Biochemist: The target is a PF05037 family protein, possibly just one domain of it: MFEIDYSQAKEFASITDGTYETFIEKAVQDATKNGADFINIHFRIRKDFQQEFQNNIIFHRIFAKKEDGKYPVEAIMNLAKQAGIPDGTKFKSLDDYLNQLLNKCLKITVKNETSEYNGNTYNNLNVKRIEKSDIPAMVNPVEEFKEDDLPF

The starting design is a helical minibinder of 89 residues: SLKEELMRRIAEAKAETTNPRMKAMASFMIEQVEKNSDENAMYVVHKLHSVAQKKLKKMGTKEAEEFAEELQELYKLSVKAYHAYEAAQ

The two are predicted to dock like this:
């Protein structure tokens, strides 16, 4: 009867509160519709090992400060440090910095939080911690391990 | 090297445990870490841990739960060793 009915398509389950191993798939300068500048980061939940919500994206935004249009130095430096960029590394530009973050692995802690604005309630998945990854990216192919390979 | 540090930690767990399954698993983990690259060592530890925990959860016995707890402690120590090694570089 119905030709196309996207309401019957299951959306991806909402990412629950927790800690996930990710890599930075996207890191670019962006702006809101109202012209507020921010760094737009996509943390892709890694699928090279078992995790809930594999291949989903955790969104993170770092806003420029209103008073001077500059990004918080502490946020910029902490992100680089957790991503494993060596102290003393020099960048030609903010875009150079962002490009060097690409594909870096990070352990990301998120929490679903509500906010209210003009009587409306909004649910947001917020990044609470950005930490050095526990599991480095696979450099060379590793043979898959099966349960039957285990000595028990 | 990272491989050497991880294998040492696993060997310590092997020596300390009285559980024959834990001893066998520790030996298997050492073999797998040894034959993989230094760069992949922590990834291998994680993959083996993940597969083992999945299997133990399916088994569901009290013995499996106790074994899973031992493996979890070894994994925590492995993560700690990895971060300490990385900080020293």
């Amino acid at each position: 009867m119905f030709e196309i009915d996207y309401s019957q398509a299951k959306e991806f389950a909402s990412i629950t509160d927790g800690t996930y191993e990710t890599f930075i798939e996207k890191a670019v300068q962006d702006a809101t519709k109202n012209g507020a500048d921010f760094i737009n980061i996509h943390f892709r939940i890694r699928k090279d090992f078992q995790q809930e919500f594999q291949n989903n994206i955790i969104f993170h935004r770092i806003f420029a400060k209103k008073e001077d249009g500059k990004y918080p130095v502490e946020a910029i430096m902490n992100l680089a440090k957790q991503a494993g960029i060596p102290d003393g590394t020099k960048f030609k530009s903010l875009d150079d910095y962002l490009n060097q973050l690409l594909n870096k692995c990070l352990k990301i802690t998120v929490k679903n939080e509500t906010s209210e604005y003009n009587g409306n309630t909004y649910n947001n998945l917020n990044v609470k911690r950005i930490e050095k990854s526990d599991i480095p990216a696979m450099v060379n192919p590793v043979e898959e391990f099966k349960e039957d390979d285990l000595p028990f | 090297s990272l491989k050497e540090e991880l294998m040492r930690r696993i060997a310590e767990a092997k020596a300390e445990t009285t559980n024959p399954r834990m001893k066998a698993m520790a030996s298997f983990m050492i073999e797998q870490v040894e034959k993989n690259s230094d760069e992949n060592a922590m990834y291998v530890v994680h993959k083996l841990h993940s597969v083992a925990q999945k299997k133990l959860k399916k088994m569901g016995t009290k013995e499996a739960e106790e074994f899973a707890e031992e493996l979890q402690e070894l994994y925590k120590l492995s993560v700690k060793a990895y971060h300490a090694y990385e900080a020293a570089q």

Where does it sit?

Structural biologist: Mostly along the target's C-terminal stretch, which mixes acidic and hydrophobic residues, and against a neighboring loop. None of these binders has been made or assayed, so structures and binding effects alike are predictions. Each variant is built on and compared with the reference, the best design so far.

Biochemist: Would Ala52Leu + Leu56His hurt binding?

Structural biologist: Yes, it's predicted to. Both original helix 3 residues touch target Phe152. The variant has no reliable placement, so crowding that ring is only a possible explanation.

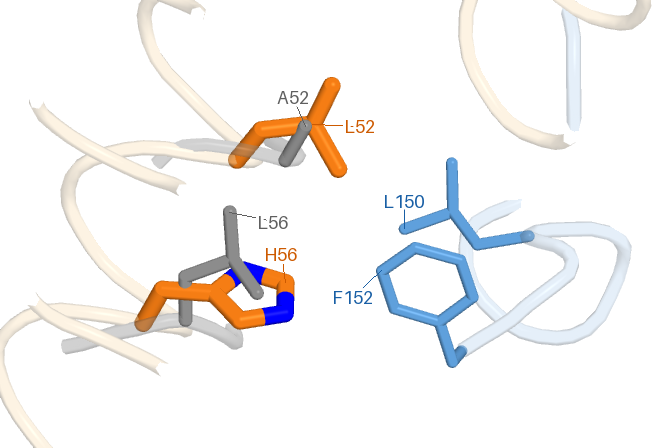
Ala52Leu + Leu56His near target Leu150 and Phe152, with old side chains gray, new ones orange and target residues blue. The close-ups each come from a single predicted structure, whose polar contacts are dashed; the discussion ignores those that don't recur across predictions.

Biochemist: Does Met42Gln + Phe67Met keep, gain or lose binding?

Structural biologist: It likely gains, and becomes the reference. Gln42 on helix 3 still meets target Pro136 and adds a hydrogen bond to the target's Asp134 backbone. Met67 on helix 4 preserves contact with target Phe152. The added bond may help, but either replacement could be responsible.

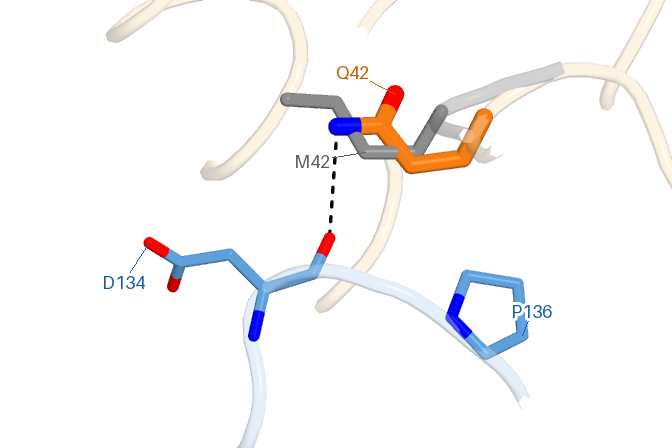
Met42Gln beside target Asp134 and Pro136.

Biochemist: Does Glu39Val + His83Glu destabilize the association?

Structural biologist: Yes, the modelled association is less stable. Position 39 nearly loses target Val139, while position 83 leaves target Lys132 and the Ser133 backbone. A carboxylate near target Asp134 may be unwelcome.

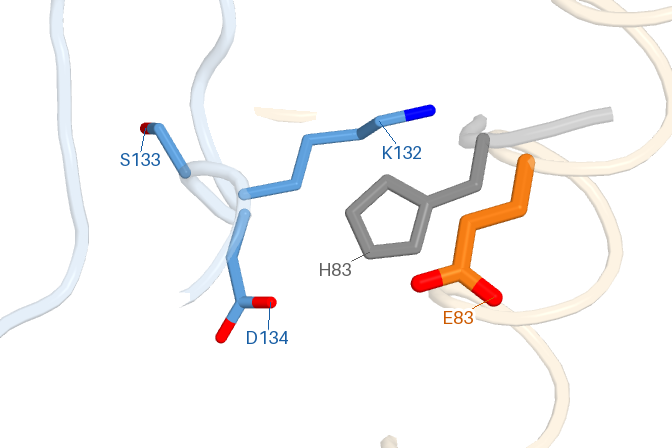
His83Glu with target Lys132, Ser133 and Asp134.

Biochemist: Is Tyr43Ala + Lys55Arg bad news for binding?

Structural biologist: Yes, by prediction. Tyr43 on helix 3 hydrogen-bonds to target Asp48 and lies against target Ile135, Met138 and Val142, all beyond alanine's reach. Arg55 retains lysine's packing but drops its bonds to the target backbone at Glu147 and Phe152. Either loss could matter.

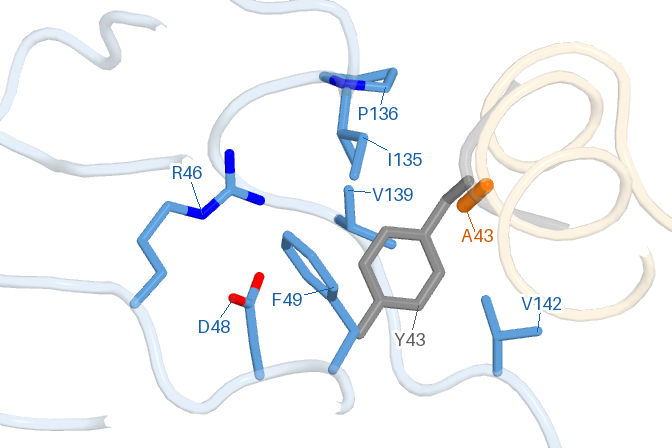
Tyr43Ala among target Asp48, Ile135, Pro136 and Val142.

Biochemist: Does Asn40Ser + Tyr43Phe strengthen or weaken binding?

Structural biologist: Neither; predicted binding is similar, and the reference stays. Ser40 gives up backbone bonds to target Val139 and Asn140. Phe43 cannot hydrogen-bond to target Asp48, but keeps the ring's packing and adds target Phe49, suggesting that those bonds are dispensable.

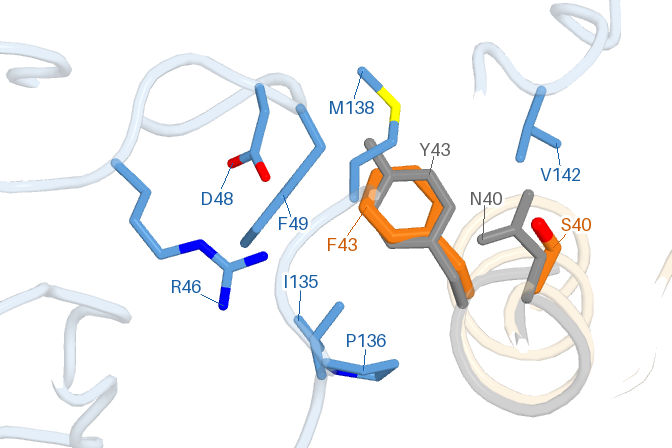
Asn40Ser + Tyr43Phe with target Asp48, Phe49, Met138 and Val142.

Biochemist: What would you expect from Phe28Ile + Tyr43Ile?

Structural biologist: Expect roughly unchanged binding, so it isn't adopted. On helix 2, position 28 retains target Pro151 but loses target Asp149 and Leu150. Ile43 covers target Pro136, Met138 and Val142, so hydrophobic bulk may serve without a ring.

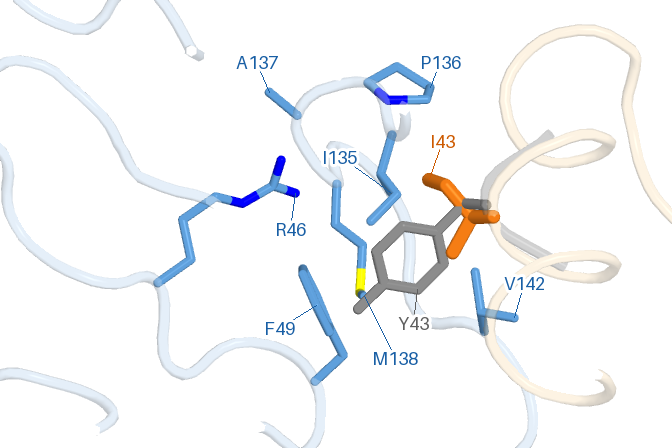
Tyr43Ile near target Pro136, Met138 and Val142.

Biochemist: Would Gln42Leu + Tyr75His hurt the binder's grip?

Structural biologist: Yes, it should. Leu42 stays against target Pro136, but its side chain cannot bond to the target's Asp134 backbone. On helix 4, His75 loses tyrosine's faint contact with target Asp134 and Ile135. The two effects aren't separated.

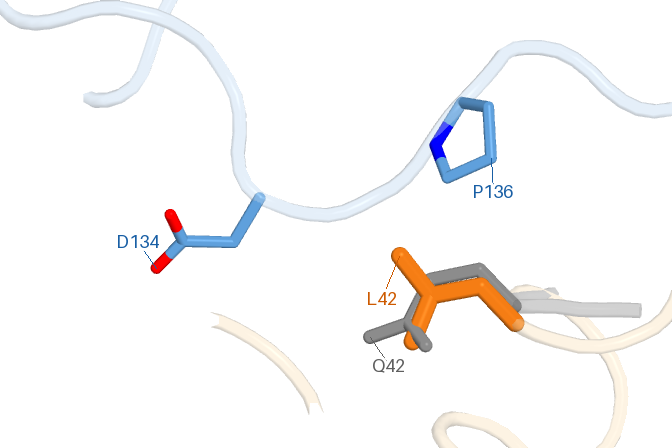
Gln42Leu beside target Asp134 and Pro136.

Biochemist: Is Leu48Arg + Met67Leu expected to keep, gain or lose binding?

Structural biologist: It likely loses binding. Position 48 still touches target Phe145, and position 67 target Phe152, but helix 2 sheds contacts with the target's tail. Putting a charge into hydrophobic packing may be costly.

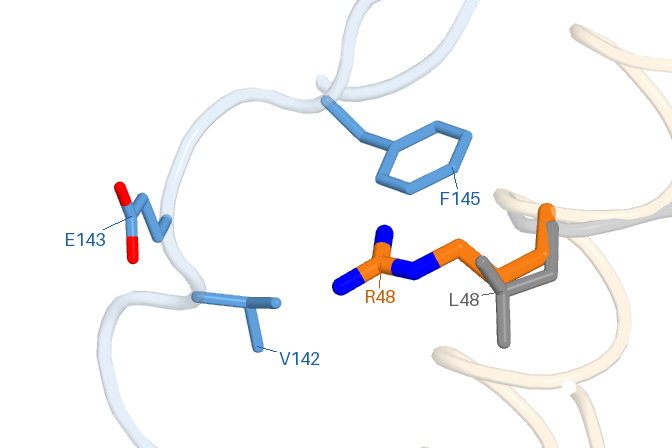
Leu48Arg with target Val142, Glu143 and Phe145.

Biochemist: Does Tyr75Phe make the complex less stable?

Structural biologist: Yes, computed stability falls. Removing the hydroxyl ends a glancing contact with target Asp134 and Ile135, though so small a change hardly explains the result.

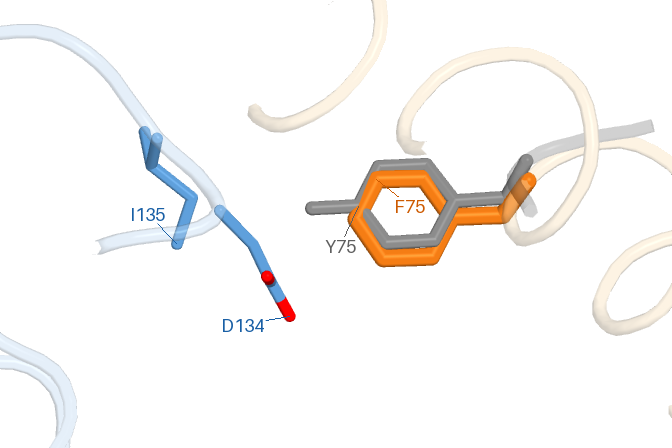
Tyr75Phe near target Asp134 and Ile135.

Biochemist: Does Arg8Ala + Lys47Ala spell trouble?

Structural biologist: No, it's predicted to be neutral, and the reference stands. Position 8 on helix 1 has no lasting target contact either way. Ala47 keeps target Phe145 but loses the salt bridge to target Glu144, which therefore seems expendable.

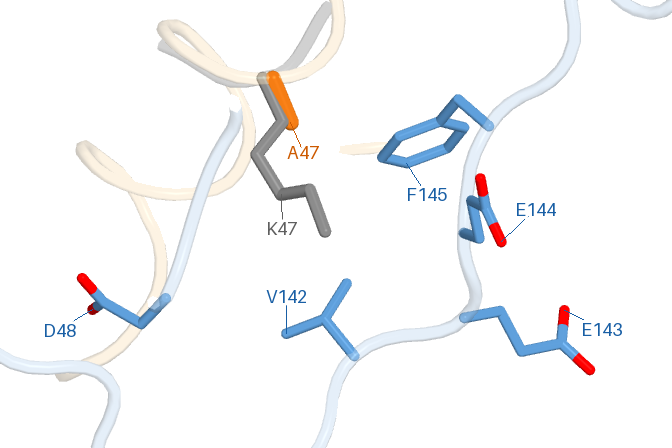
Lys47Ala with target Glu144 and Phe145.

Biochemist: Is binding stronger or weaker with Glu39Asn + Tyr43Gln?

Structural biologist: Predicted to be weaker. Asn39 only grazes target Val139. Gln43 still reaches target Ile135, Met138 and Val142 but loses the bonds to target Asp48. A polar amide may suit that greasy patch poorly.

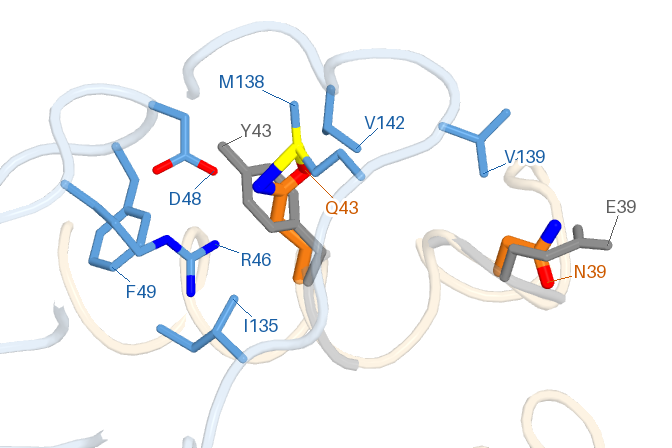
Glu39Asn + Tyr43Gln among target Asp48, Ile135, Met138 and Val139.

Biochemist: What should Tyr43Glu do?

Structural biologist: Expect weaker binding. Glu43 keeps target Met138 and Val142 but loses target Ile135 and Asp48. The likely problem is a negative charge on a hydrophobic patch beside an aspartate, which fits the tolerance of phenylalanine and isoleucine.

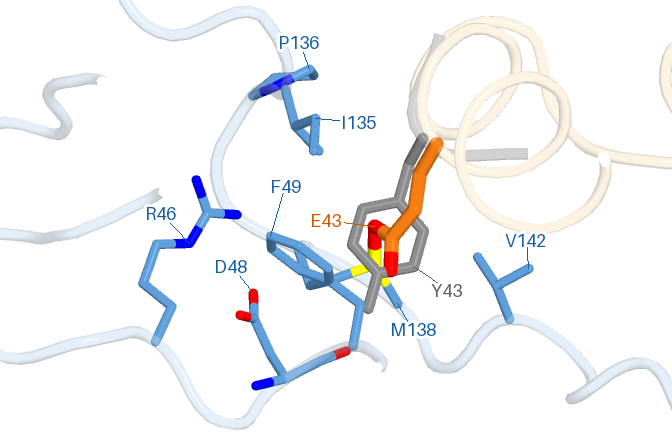
Tyr43Glu with target Asp48, Ile135, Met138 and Val142.

Biochemist: Would Lys55Glu + Tyr82Arg hurt binding?

Structural biologist: Yes, the predicted loss is large. Lys55 normally bonds to the target backbone at Glu147 and Phe152, while Tyr82 rests on target Asp134 and Pro136. Repulsion between Glu55 and the acidic tail is plausible, but there is no dependable structure to show it.

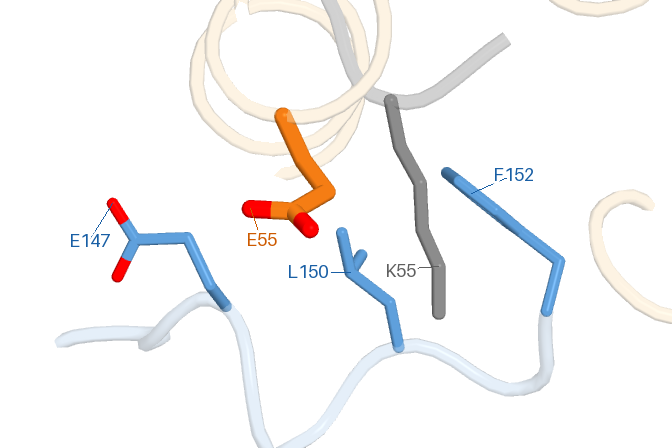
Lys55Glu near target Glu147, Leu150 and Phe152.

Biochemist: Does binding hold, rise or fall with Lys58His + Leu77Glu?

Structural biologist: It likely rises, and both enter the reference. On helix 3, His58 trades a salt bridge with target Glu147 for a hydrogen bond. Position 77 on helix 4 has no persistent target contact before or after. The contacts don't explain the gain.

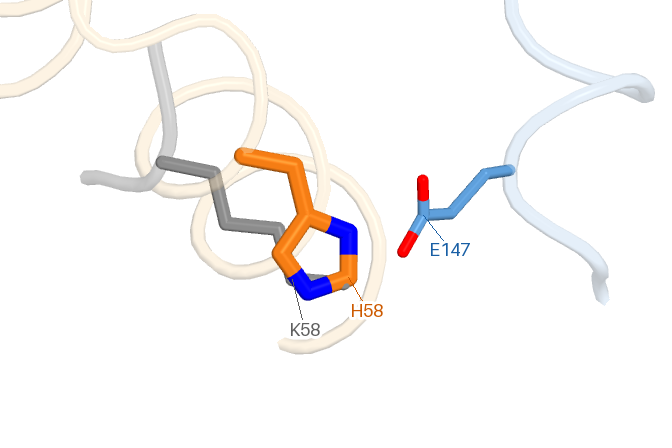
Lys58His beside target Glu147.

Biochemist: Does His46Gly destabilize the association?

Structural biologist: No, it's predicted to be far more stable, making this the reference. His46 on helix 3 presses on target Phe49 and Ile135, whereas glycine only brushes the latter. Neighboring Lys47 gains a backbone bond to target Asp48 and packing on target Glu144 and Phe145. Removing bulk may let the surfaces settle together.

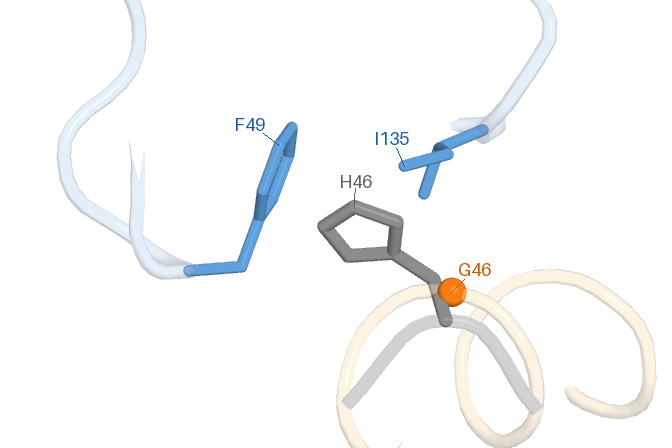
His46Gly with target Phe49 and Ile135.

Biochemist: Is Ala52Met + Tyr75Phe bad news?

Structural biologist: No, it's good news for predicted binding, and both carry forward. Met52 reaches target Leu150 as well as Phe152, although helix 2 loses some contacts. Tyr75 by now rests on target Ile135, and Phe75 adds target Asp134. Since Tyr75Phe alone is unfavorable in the earlier reference, either its surroundings now suit it or Met52 outweighs it.

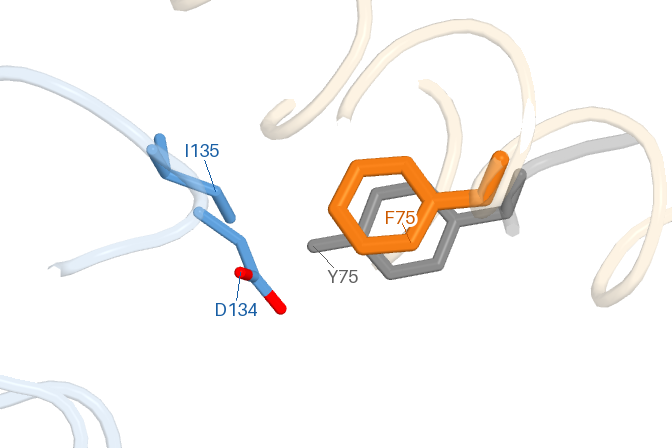
Tyr75Phe beside target Asp134 and Ile135.

Biochemist: Does Phe28Lys + His83Met strengthen or weaken binding?

Structural biologist: It's predicted to weaken it greatly. Lys28 keeps target Pro151 but loses target Leu150. Met83 keeps target Lys132 but lacks histidine's bond to the target's Ser133 backbone. Tyr43 also loses some contact with target Asp48, so the damage may be spread out.

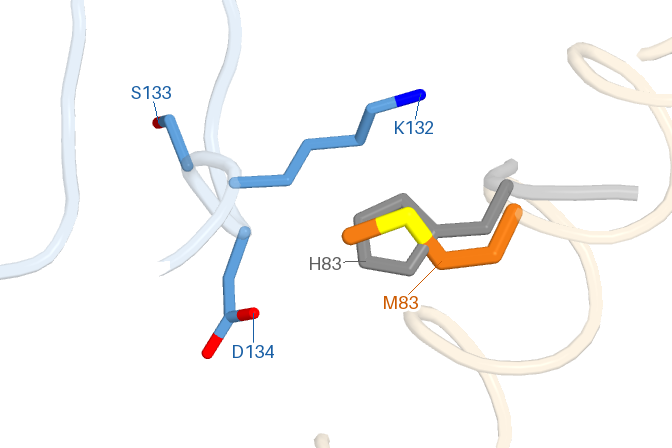
His83Met with target Lys132, Ser133 and Asp134.

Biochemist: What would you expect from Ser37Asn + Phe75Tyr?

Structural biologist: Expect much weaker binding. Loop position 37 only skims target Asn140 either way, while Tyr75 keeps target Ile135 and loses target Asp134. That hints at a preference for phenylalanine in this setting, but Asn37 could contribute, and the contacts hardly explain so large a drop.

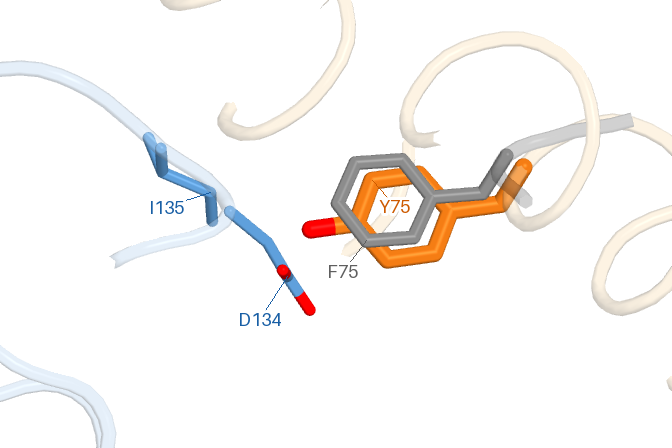
Phe75Tyr near target Asp134 and Ile135.

Biochemist: Which design is best overall?

Structural biologist: The one carrying Met42Gln + His46Gly + Ala52Met + Lys58His + Phe67Met + Tyr75Phe + Leu77Glu. Its interface is confidently modelled, and its predicted binding is far better than the starting design's: SLKEELMRRIAEAKAETTNPRMKAMASFMIEQVEKNSDENAQYVVGKLHSVMQKKLKHMGTKEAEEMAEELQELFKESVKAYHAYEAAQ

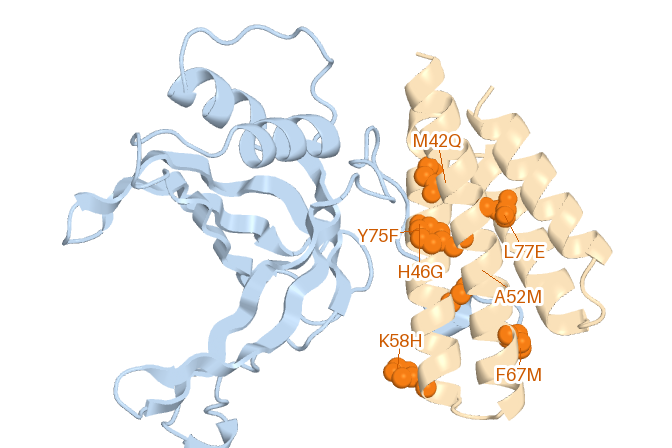
The final complex, with the target pale blue, the binder pale orange and side chains that differ from the start as orange spheres.

Biochemist: So what does this target want from a binder?

Structural biologist: The predictions favor hydrophobic cover for target Phe145, Leu150, Pro151 and Phe152, supplied by binder Phe28, Leu48, Val51, Met52, Leu56 and Met67. They favor a sizeable hydrophobic residue at 43, and side chains that hydrogen-bond to the target backbone, as Gln42, Lys55 and His83 do. Much of this comes from paired replacements; the clearest single lesson is to leave room at 46. With Gly46 and Met52 present, phenylalanine appears preferable at 75.

They argue against glutamate at 43 and, less directly, against alanine or glutamine there, acids at 55 or 83, and positive charges at hydrophobic positions 28 and 48.